Engineer: The target is a heavy-metal-associated domain-containing protein from Ferrimicrobium acidiphilum: MIIIGKKTQSPRRLLSVAAHNGCGKRGQRIENREGWSLEVRSVELSAMDISCNHCKNTIENGITGIAGVSSVEVDIEAKRVTVVFDESQAKTDAVLAEMEELGYPAEVIAG

The starting binder is an antibody Fv, its heavy chain (HC) and light chain (LC) each numbered sequentially: VH: QVQLQQSGPELVRPGASVKMSCKASGYDFTYRRMHWVKQRPGQALEWIGMIYPGYDIITLNQKFRGKATLNVDKSSNTAYMQLSSLTSEDSAVYYCARFLKRPSYWGQGTTLTVSS VL: DIQMTQSPASLSASVGETVTITCRASENIDGDLTWYQQKQGKSPQLLVYNVDKLGEGVPSRFSGSGSGTQFSLKINSLQPEDFGGYFCQHHNLNGATFGGGTKLEVK

Predicted complex (target, then binder):
């Protein structure tokens, strides 16, 4: 789902992946935002180590956990990943870093 | 290129605390998980926990809750682990590591000796 | 929590032999399995990731296999440099678990 516009109250770093593991770190992102706008970006990545459904599931589960990501699609045969995200919450570099952490180093496809 | 440089060996008494460090270079420290691992002489690795600096996420192995405390200093790209209430069972080599699957990176280890 | 049971704990073999080390996960880990080699006094070195993919620079005499809960590392035609410690690891976003290790010694 794509949301265009601003809310009157910014989401506090609200759904970071492990914000509730007893760390007490929920305050840093969410409490101090006065509002936000949703700017949707779609990026296509190449990841040559993708080979199977387990790879797809690992990537989809991991990347979906990044705050601001609304969809992840993995094409196993093409070895490509398409990620749609809110630029106010996520950055392409954070997506690339997570791909590497998941074991699937990736590059943005320049076309 | 990527380097994980750990602090030097520690000799401490039972009951004390110790803080060791892992300075990271060659990558974006903010968006990479840092893991800590214990290895007693001769054998098995034990996972202590993980810290994800950019999202302020800390996950600890339940065995180490109350024993280990993980922190980072983002300005110096350094991860810290403090061990408290030390006993001889805490004598081990401690590694910081990135569990990347290609490649993986491990620090050189910090030897802790707890001796009365 | 997922537990990894590795066997054997120690293994004696001669140069030129083929050996197999196994790990069993307490539940399905969907191929999130890594093998490390560790020489005495050194940090672990990656051998195999994602069950069956060789790490960079790892000789082809190493191979991994398995699925679900049962995994193996096979070393064909052992070389003198292959003696040492071996560990399996399960790792995901929530944590990691290591097998108990296998000490591979020259016979």
């Amino acid at each position: 789902m794509i949301i265009i516009g601003k809310k009157t109250q910014s989401p506090r770093r609200l759904l970071s992946v492990a914000a509730h593991n007893g760390c007490g770190k929920r305050g840093q992102r969410i409490e101090n935002r006065e509002g936000w706008s949703l700017e949707v970006r779609s990026v296509e990545l190449s990841a040559m180590d993708i080979s199977c459904n387990h790879c797809k599931n690992t990537i989809e589960n991991g990347i979906t956990g990044i705050a601001g990501v609304s969809s992840v699609e993995v094409d196993i045969e093409a070895k490509r990943v398409t990620v749609v995200f809110d630029e106010s919450q996520a950055k392409t570099d954070a997506v690339l870093a997570e791909m590497e952490e998941l074991g699937y180093p990736a590059e943005v496809i320049a076309g | 290129q990527v380097q994980l440089q750990q602090s030097g060996p520690e000799l401490v008494r039972p009951g004390a605390s110790v803080k060791m460090s892992c300075k990271a270079s060659g990558y974006d420290f903010t968006y990479r998980r840092m893991h800590w691992v214990k290895q007693r002489p001769g054998q098995a690795l034990e996972w202590i926990g993980m810290i994800y600096p950019g999202y302020d996420i800390i996950t600890l192995n339940q065995k180490f809750r109350g024993k280990a405390t993980l922190n980072v200093d983002k300005s110096s790209n350094t991860a810290y682990m403090q061990l408290s209430s030390l006993t001889s069972e805490d004598s081990a080599v401690y590694y910081c590591a990135r569990f990347l699957k290609r490649p993986s990176y491990w620090g050189q280890g910090t030897t802790l000796t707890v001796s009365s | 929590d997922i537990q990894m049971t590795q066997s054997p704990a120690s293994l004696s073999a001669s140069v030129g032999e083929t050996v197999t080390i196994t790990c069993r996960a307490s539940e399905n880990i969907d191929g999130d399995l890594t093998w490390y080699q560790q020489k005495q006094g050194k940090s672990p070195q990656l051998l195999v990731y994602n069950v069956d993919k060789l790490g960079e620079g790892v000789p082809s005499r190493f191979s991994g296999s398995g699925s679900g809960t049962q995994f193996s590392l096979k070393i064909n035609s052992l070389q003198p440099e292959d003696f040492g410690g071996y560990f399996c690891q399960h790792h995901n976003l929530n944590g990691a678990t290591f097998g108990g290790g296998t000490k591979l010694e020259v016979k």

Where do they meet?

Analyst: All structures and outcomes here are model predictions, not measurements. The HC faces an acidic target helix carrying Glu98, Glu100 and Glu101, and reaches loop residues Asp49 and Gly103. The LC meets target His54 and Leu102. Each variant is compared with the incumbent, the best design so far.

Engineer: HC Arg33, in CDR-H1, forms salt bridges with target Glu98 and Glu101 and a backbone hydrogen bond to Glu101. Would R33S strengthen the predicted grip?

Analyst: No, it weakens it, and the model cannot place the variant reliably. Serine probably lacks the reach and charge to hold those glutamates.

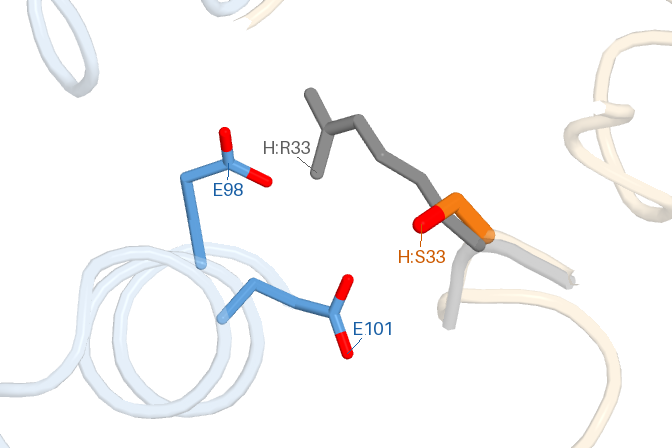
HC R33S with target Glu98 and Glu101, showing the old side chain in gray, the new in orange and target residues in blue. The close-ups each come from a single predicted structure, whose polar contacts are dashed; the discussion ignores those that don't recur across predictions.

Engineer: LC Ile29, in CDR-L1, has no stable contact with the target. True or false: I29W would cost some predicted binding.

Analyst: True, and the variant's placement is uncertain. Contacts don't explain the loss, though bulky tryptophan might distort the loop.

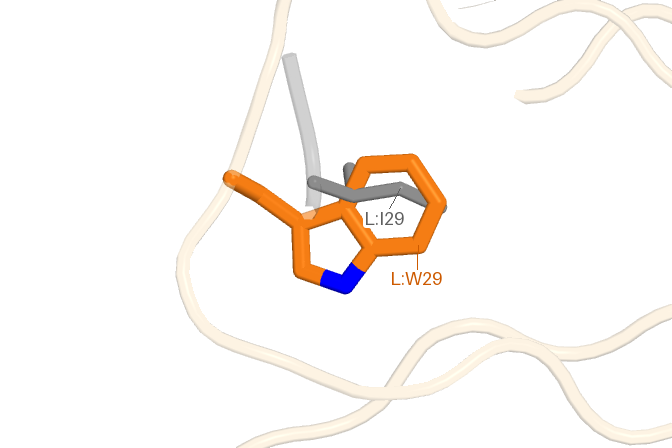
LC I29W, with no target residue near enough to draw.

Engineer: HC Arg32, in CDR-H1, lies against target Ala97 and Glu101 and forms a salt bridge with Glu100. Does R32Y compromise recognition?

Analyst: No, predicted recognition improves, making this the incumbent. Tyrosine rests against the same residues and hydrogen-bonds to Glu100. HC Tyr31 settles onto target Asp93 and Ala97 and HC Arg33 onto Glu101, although HC Arg98 loses its salt bridge to Glu101. A ring with a polar tip seems to suit this helix better than another charge.

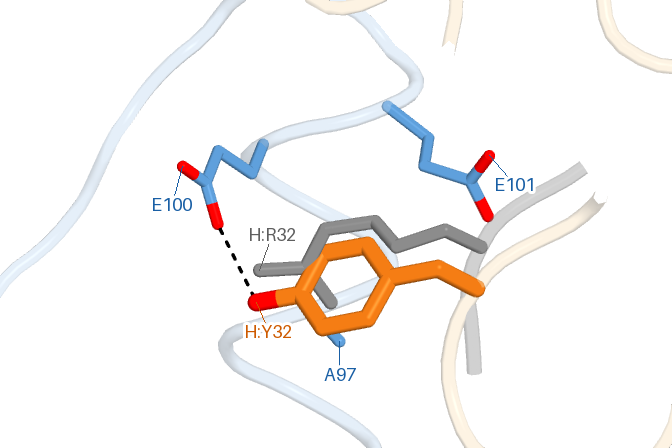
HC R32Y with target Ala97, Glu100 and Glu101.

Engineer: LC Asp32, in CDR-L1, now only grazes target His54. How does D32E change binding?

Analyst: Predicted binding stays about the same, so the incumbent stands. The binder repositions, glutamate brushes target Thr58, and HC Tyr31 leaves Ala97. The longer acid apparently trades one marginal contact for another.

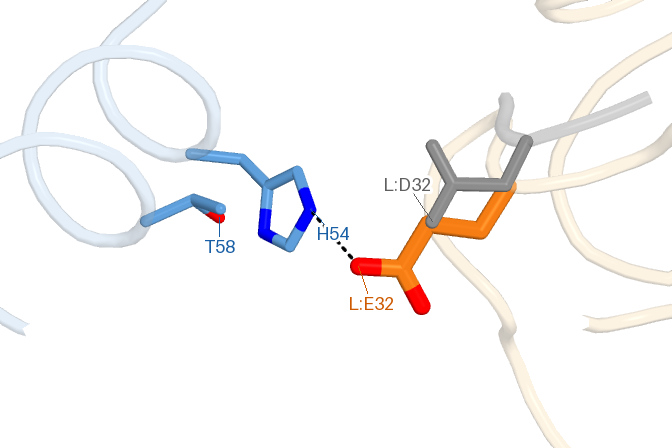
LC D32E with target His54 and Thr58.

Engineer: HC Leu100, in CDR-H3, rests against target Glu100 and Glu101. Will the target be bound less tightly after L100D?

Analyst: Yes, less tightly, by prediction. The binder moves, and aspartate puts a negative charge beside both glutamates, probably replacing packing with repulsion.

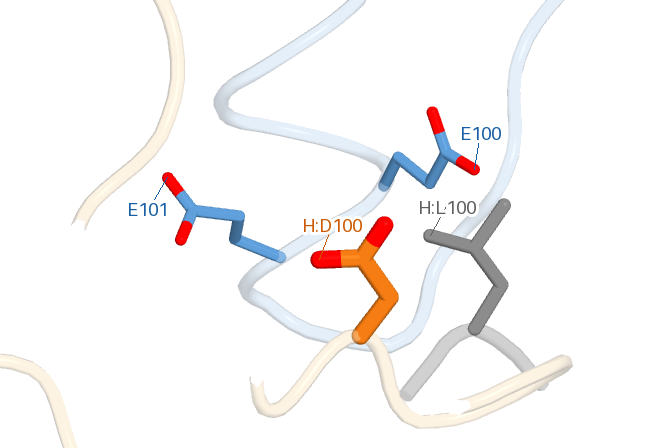
HC L100D with target Glu100 and Glu101.

Engineer: LC Lys53, in CDR-L2, skims target Asp49. Is K53S a gain, a loss or neutral?

Analyst: Neutral for predicted binding, and it is not kept. The binder shifts and serine makes no lasting contact, suggesting that lysine contributes little in this design.

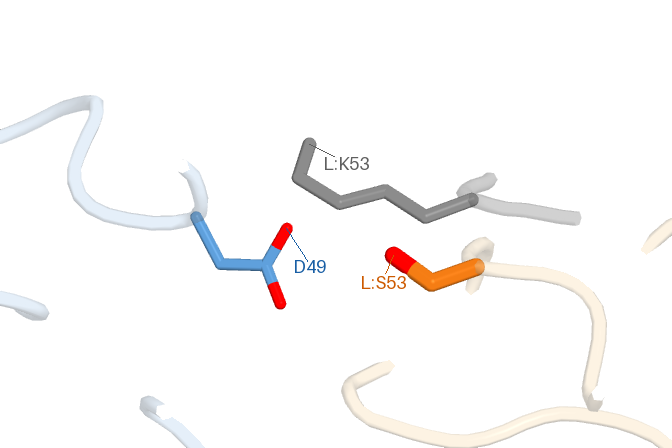
LC K53S with target Asp49.

Engineer: HC Lys101, in CDR-H3, sits against target Gly103. LC Asp30, in CDR-L1, lies against target His54 with a backbone hydrogen bond. Would HC K101Q + LC D30Y strengthen the grip?

Analyst: Yes, predicted binding strengthens, and both enter the incumbent. In an altered pose, glutamine grazes target Glu100 and Glu101, while tyrosine rests on His54 without the hydrogen bond. LC Asp32 also nestles against His54, and HC Tyr55 hydrogen-bonds to the target Ala67 backbone. An aromatic ring plausibly suits histidine, but neither mutation can be credited alone.

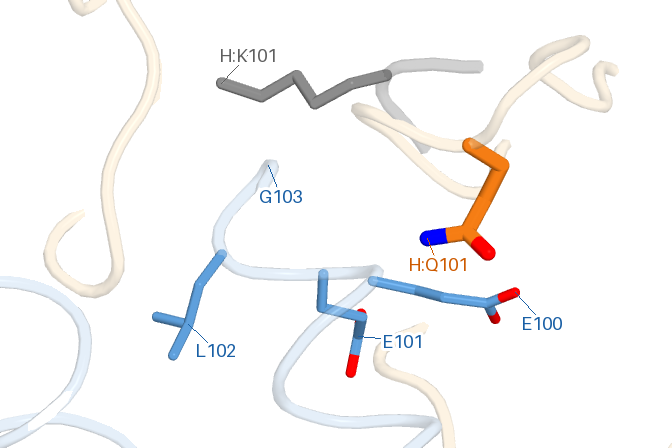
HC K101Q with target Glu100, Glu101, Leu102 and Gly103.

Engineer: HC Ser104, in CDR-H3, has no persistent target contact. True or false: S104A would cost some binding.

Analyst: True, predicted binding falls. Alanine also stays clear of the target, and LC Lys53 loses its contact with target Asp49. The serine hydroxyl may support the loop, but the contacts leave the cause unclear.

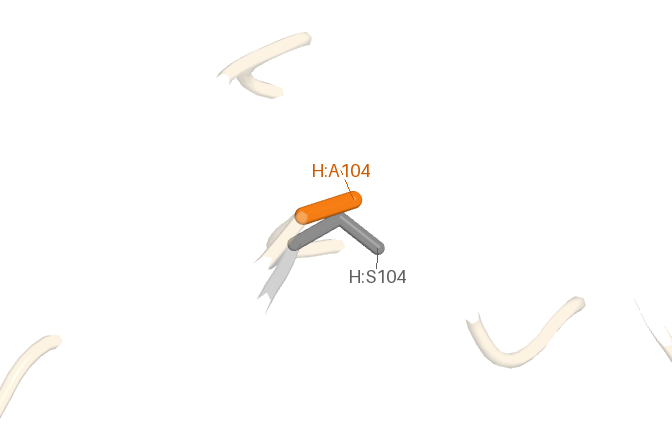
HC S104A, with no target residue near enough to draw.

Engineer: HC Tyr55, in CDR-H2, leans on target Ala67 and hydrogen-bonds to its backbone. LC Lys53 now rests against target Asp49. Does HC Y55H + LC K53F compromise recognition?

Analyst: Yes, severely, in the prediction. Histidine finds no stable partner, while phenylalanine stays against Asp49. Losing the backbone bond may matter, as may losing a positive charge beside an acid; the effects cannot be separated.

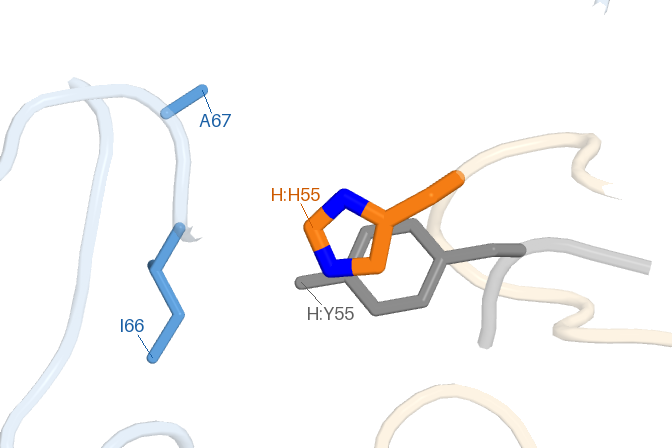
HC Y55H with target Ile66 and Ala67.

Engineer: LC Asp32 now touches target His54 and hydrogen-bonds to it. What does D32Y do to binding?

Analyst: It sharply erodes predicted binding. Tyrosine hydrogen-bonds to target Thr58 and Tyr104 instead, and the binder moves. Hydrogen bonds vanish from HC Tyr55 to target Ala67, LC Tyr49 to Asp49, and LC Asn50 to Gly103. The large ring seems to win its contacts at the expense of the wider interface.

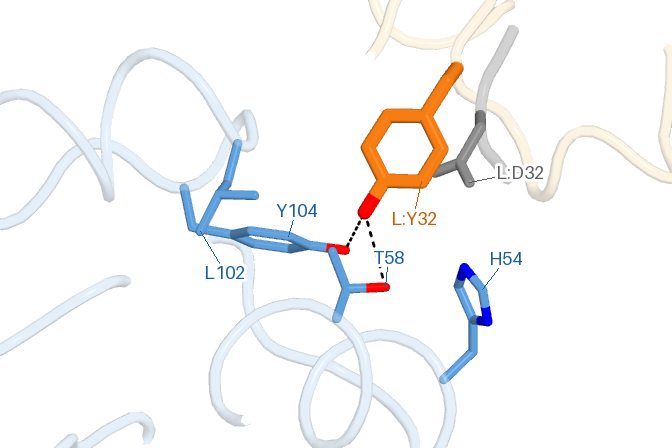
LC D32Y with target His54, Thr58, Leu102 and Tyr104.

Engineer: HC Arg98, in CDR-H3, no longer holds any target residue. Will binding be less tight after R98L?

Analyst: No, it is predicted to be about equally tight, and the incumbent stays. Leucine is likewise unengaged, though the binder adjusts and HC Gln101 hydrogen-bonds to the target Glu100 backbone. This charge appears dispensable here.

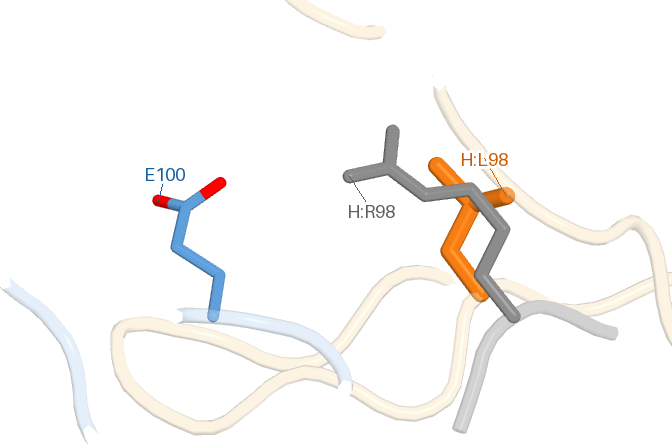
HC R98L with target Glu100.

Engineer: LC Leu93, in CDR-L3, sits against target Leu102. How would you label L93F: gain, loss or neutral?

Analyst: A large predicted loss. Phenylalanine gives up Leu102 and merely brushes target Asn61. Both side chains are hydrophobic, so shape is the likely problem: a rigid ring may not fit where branched leucine does.

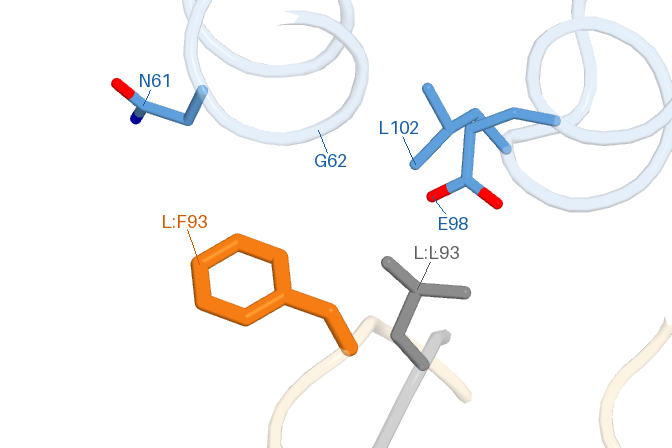
LC L93F with target Asn61, Gly62, Glu98 and Leu102.

Engineer: Back to LC Asp32 and its hydrogen bond with target His54. Would D32T strengthen the grip?

Analyst: No, the predicted grip is far weaker. Threonine engages nothing consistently, the binder is displaced, and LC Tyr49 loses its hydrogen bond to target Asp49. With tyrosine also costly and glutamate tolerated in an earlier design, this position seems to prefer an acid.

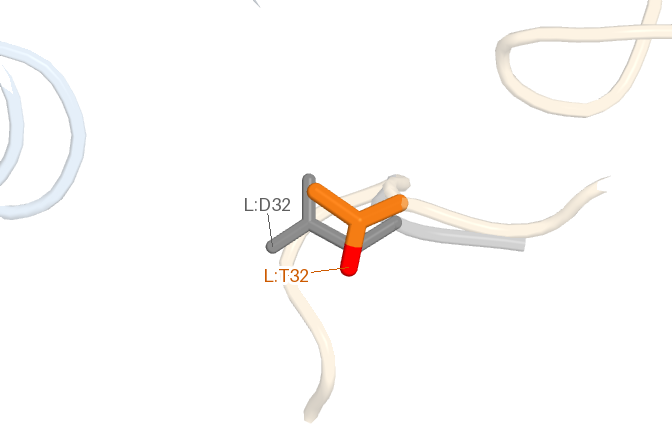
LC D32T, with no target residue near enough to draw.

Engineer: HC Tyr55 still lies against target Ala67, bonded to its backbone. True or false: Y55N would cost some binding.

Analyst: False; it gains predicted binding and becomes the incumbent. Asparagine hydrogen-bonds to the target Gly65 backbone instead. LC Leu93 adds contacts with target Asn61 and Gly62, although LC Tyr49 loses its bond to Asp49. The compact amide may allow closer seating while keeping a backbone bond, which histidine lacks in the paired variant.

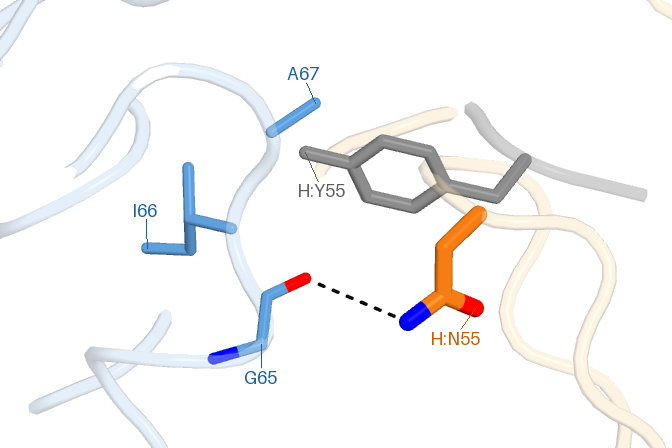
HC Y55N with target Gly65, Ile66 and Ala67.

Engineer: In this incumbent, HC Leu100 rests on target Glu101. Does L100D compromise recognition here?

Analyst: Yes, predicted recognition drops steeply. Again the binder moves and aspartate sits near target Glu100 and Glu101. Seeing this in both backgrounds supports charge repulsion as the explanation.

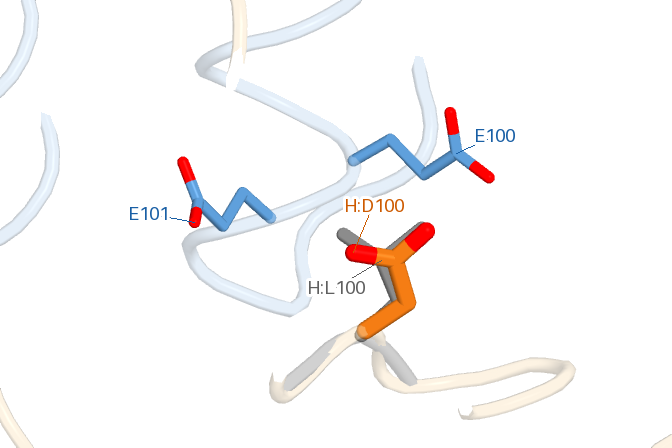
HC L100D with target Glu100 and Glu101.

Engineer: HC Tyr31, in CDR-H1, covers target Asp93, Ala94 and Ala97, while LC Lys53 only skims Asp49. How does HC Y31N + LC K53T change binding?

Analyst: It greatly erodes predicted binding. Asparagine keeps the alanines but loses Asp93, threonine has no stable contact, and as the binder shifts, LC Leu93 leaves target Asn61. The earlier tolerance of LC K53S makes the missing ring the likelier cause, but this pair cannot establish that.

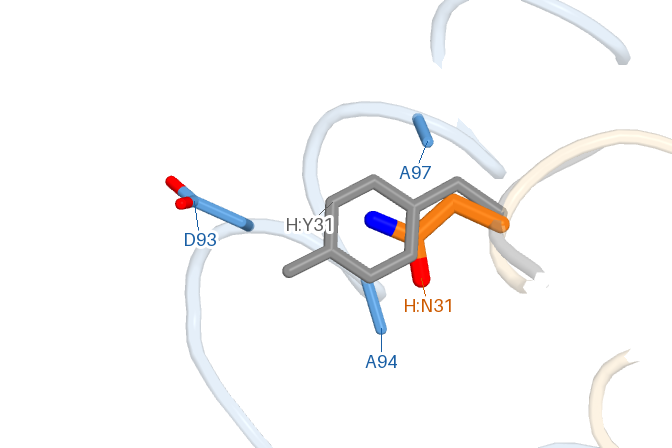
HC Y31N with target Asp93, Ala94 and Ala97.

Engineer: LC Gly95, in CDR-L3, makes no sustained target contact. Will the target be held less tightly after G95S?

Analyst: Yes, the prediction is a looser hold. Serine is also unengaged, but nearby LC Leu93 exchanges target Asn61 for Glu101. Glycine may permit a backbone shape that positions the leucine.

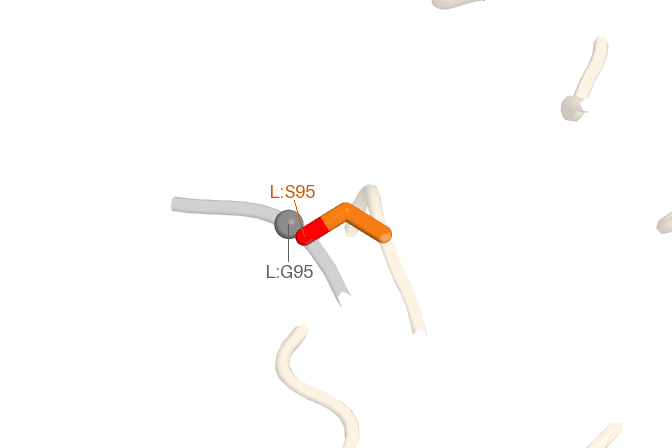
LC G95S, with no target residue near enough to draw.

Engineer: HC Tyr32 lies against target Ala97 and Glu101 and hydrogen-bonds to Glu100. HC Arg33 keeps its salt bridges to Glu98 and Glu101. Is HC Y32I + R33H a gain, a loss or neutral?

Analyst: A large predicted loss. Isoleucine retains only Glu101; histidine touches and hydrogen-bonds to Glu101 but forms no salt bridge. HC Tyr31 leaves Ala97, while HC Arg102 gains a backbone hydrogen bond to target Glu100. Lost ring packing and lost charge could each contribute.

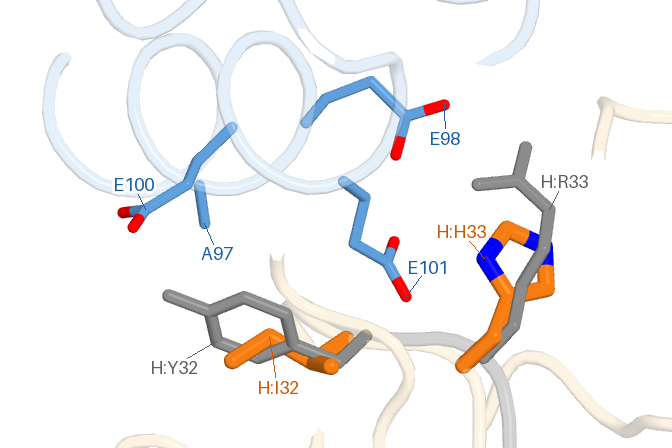
HC Y32I + R33H with target Ala97, Glu98, Glu100 and Glu101.

Engineer: Which design comes out best?

Analyst: The one carrying HC R32Y + Y55N + K101Q and LC D30Y. It is predicted to bind far better than the start, with a confidently modelled interface. Its sequence is: VH: QVQLQQSGPELVRPGASVKMSCKASGYDFTYYRMHWVKQRPGQALEWIGMIYPGNDIITLNQKFRGKATLNVDKSSNTAYMQLSSLTSEDSAVYYCARFLQRPSYWGQGTTLTVSS VL: DIQMTQSPASLSASVGETVTITCRASENIYGDLTWYQQKQGKSPQLLVYNVDKLGEGVPSRFSGSGSGTQFSLKINSLQPEDFGGYFCQHHNLNGATFGGGTKLEVK

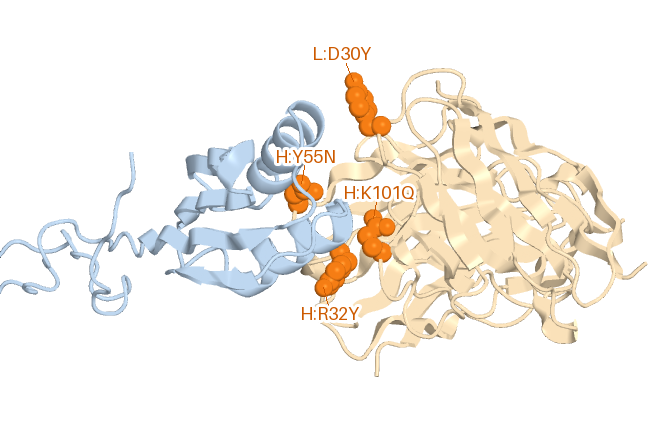
The whole final complex, target in pale blue and binder in pale orange, with side chains that differ from the start as orange spheres.

Engineer: So what does this target want from a binder?

Analyst: On the acidic helix, the predictions favor a long, positive side chain at HC 33, pairing with target Glu98 and Glu101. Beside it they favor tyrosine at HC 32, covering Ala97 and bonding to Glu100, probably tyrosine at HC 31 over Asp93 and Ala94, and uncharged leucine at HC 100 against Glu101.

Elsewhere they favor a small amide at HC 55 for the target Gly65 backbone, leucine at LC 93 against Asn61, Gly62 and Leu102, and an acid at LC 32 for His54. LC Tyr30 also rests on His54, though its benefit is seen only together with HC Gln101, and LC Asn50 bonds to the target Gly103 backbone.

They disfavor negative charge at HC 100, stripping the charge from HC 33, and bulky rings at LC 32 or LC 93. They also counsel care with LC Ile29, LC Gly95 and HC Ser104, where mutations lower predicted binding even though none of these residues steadily touches the target.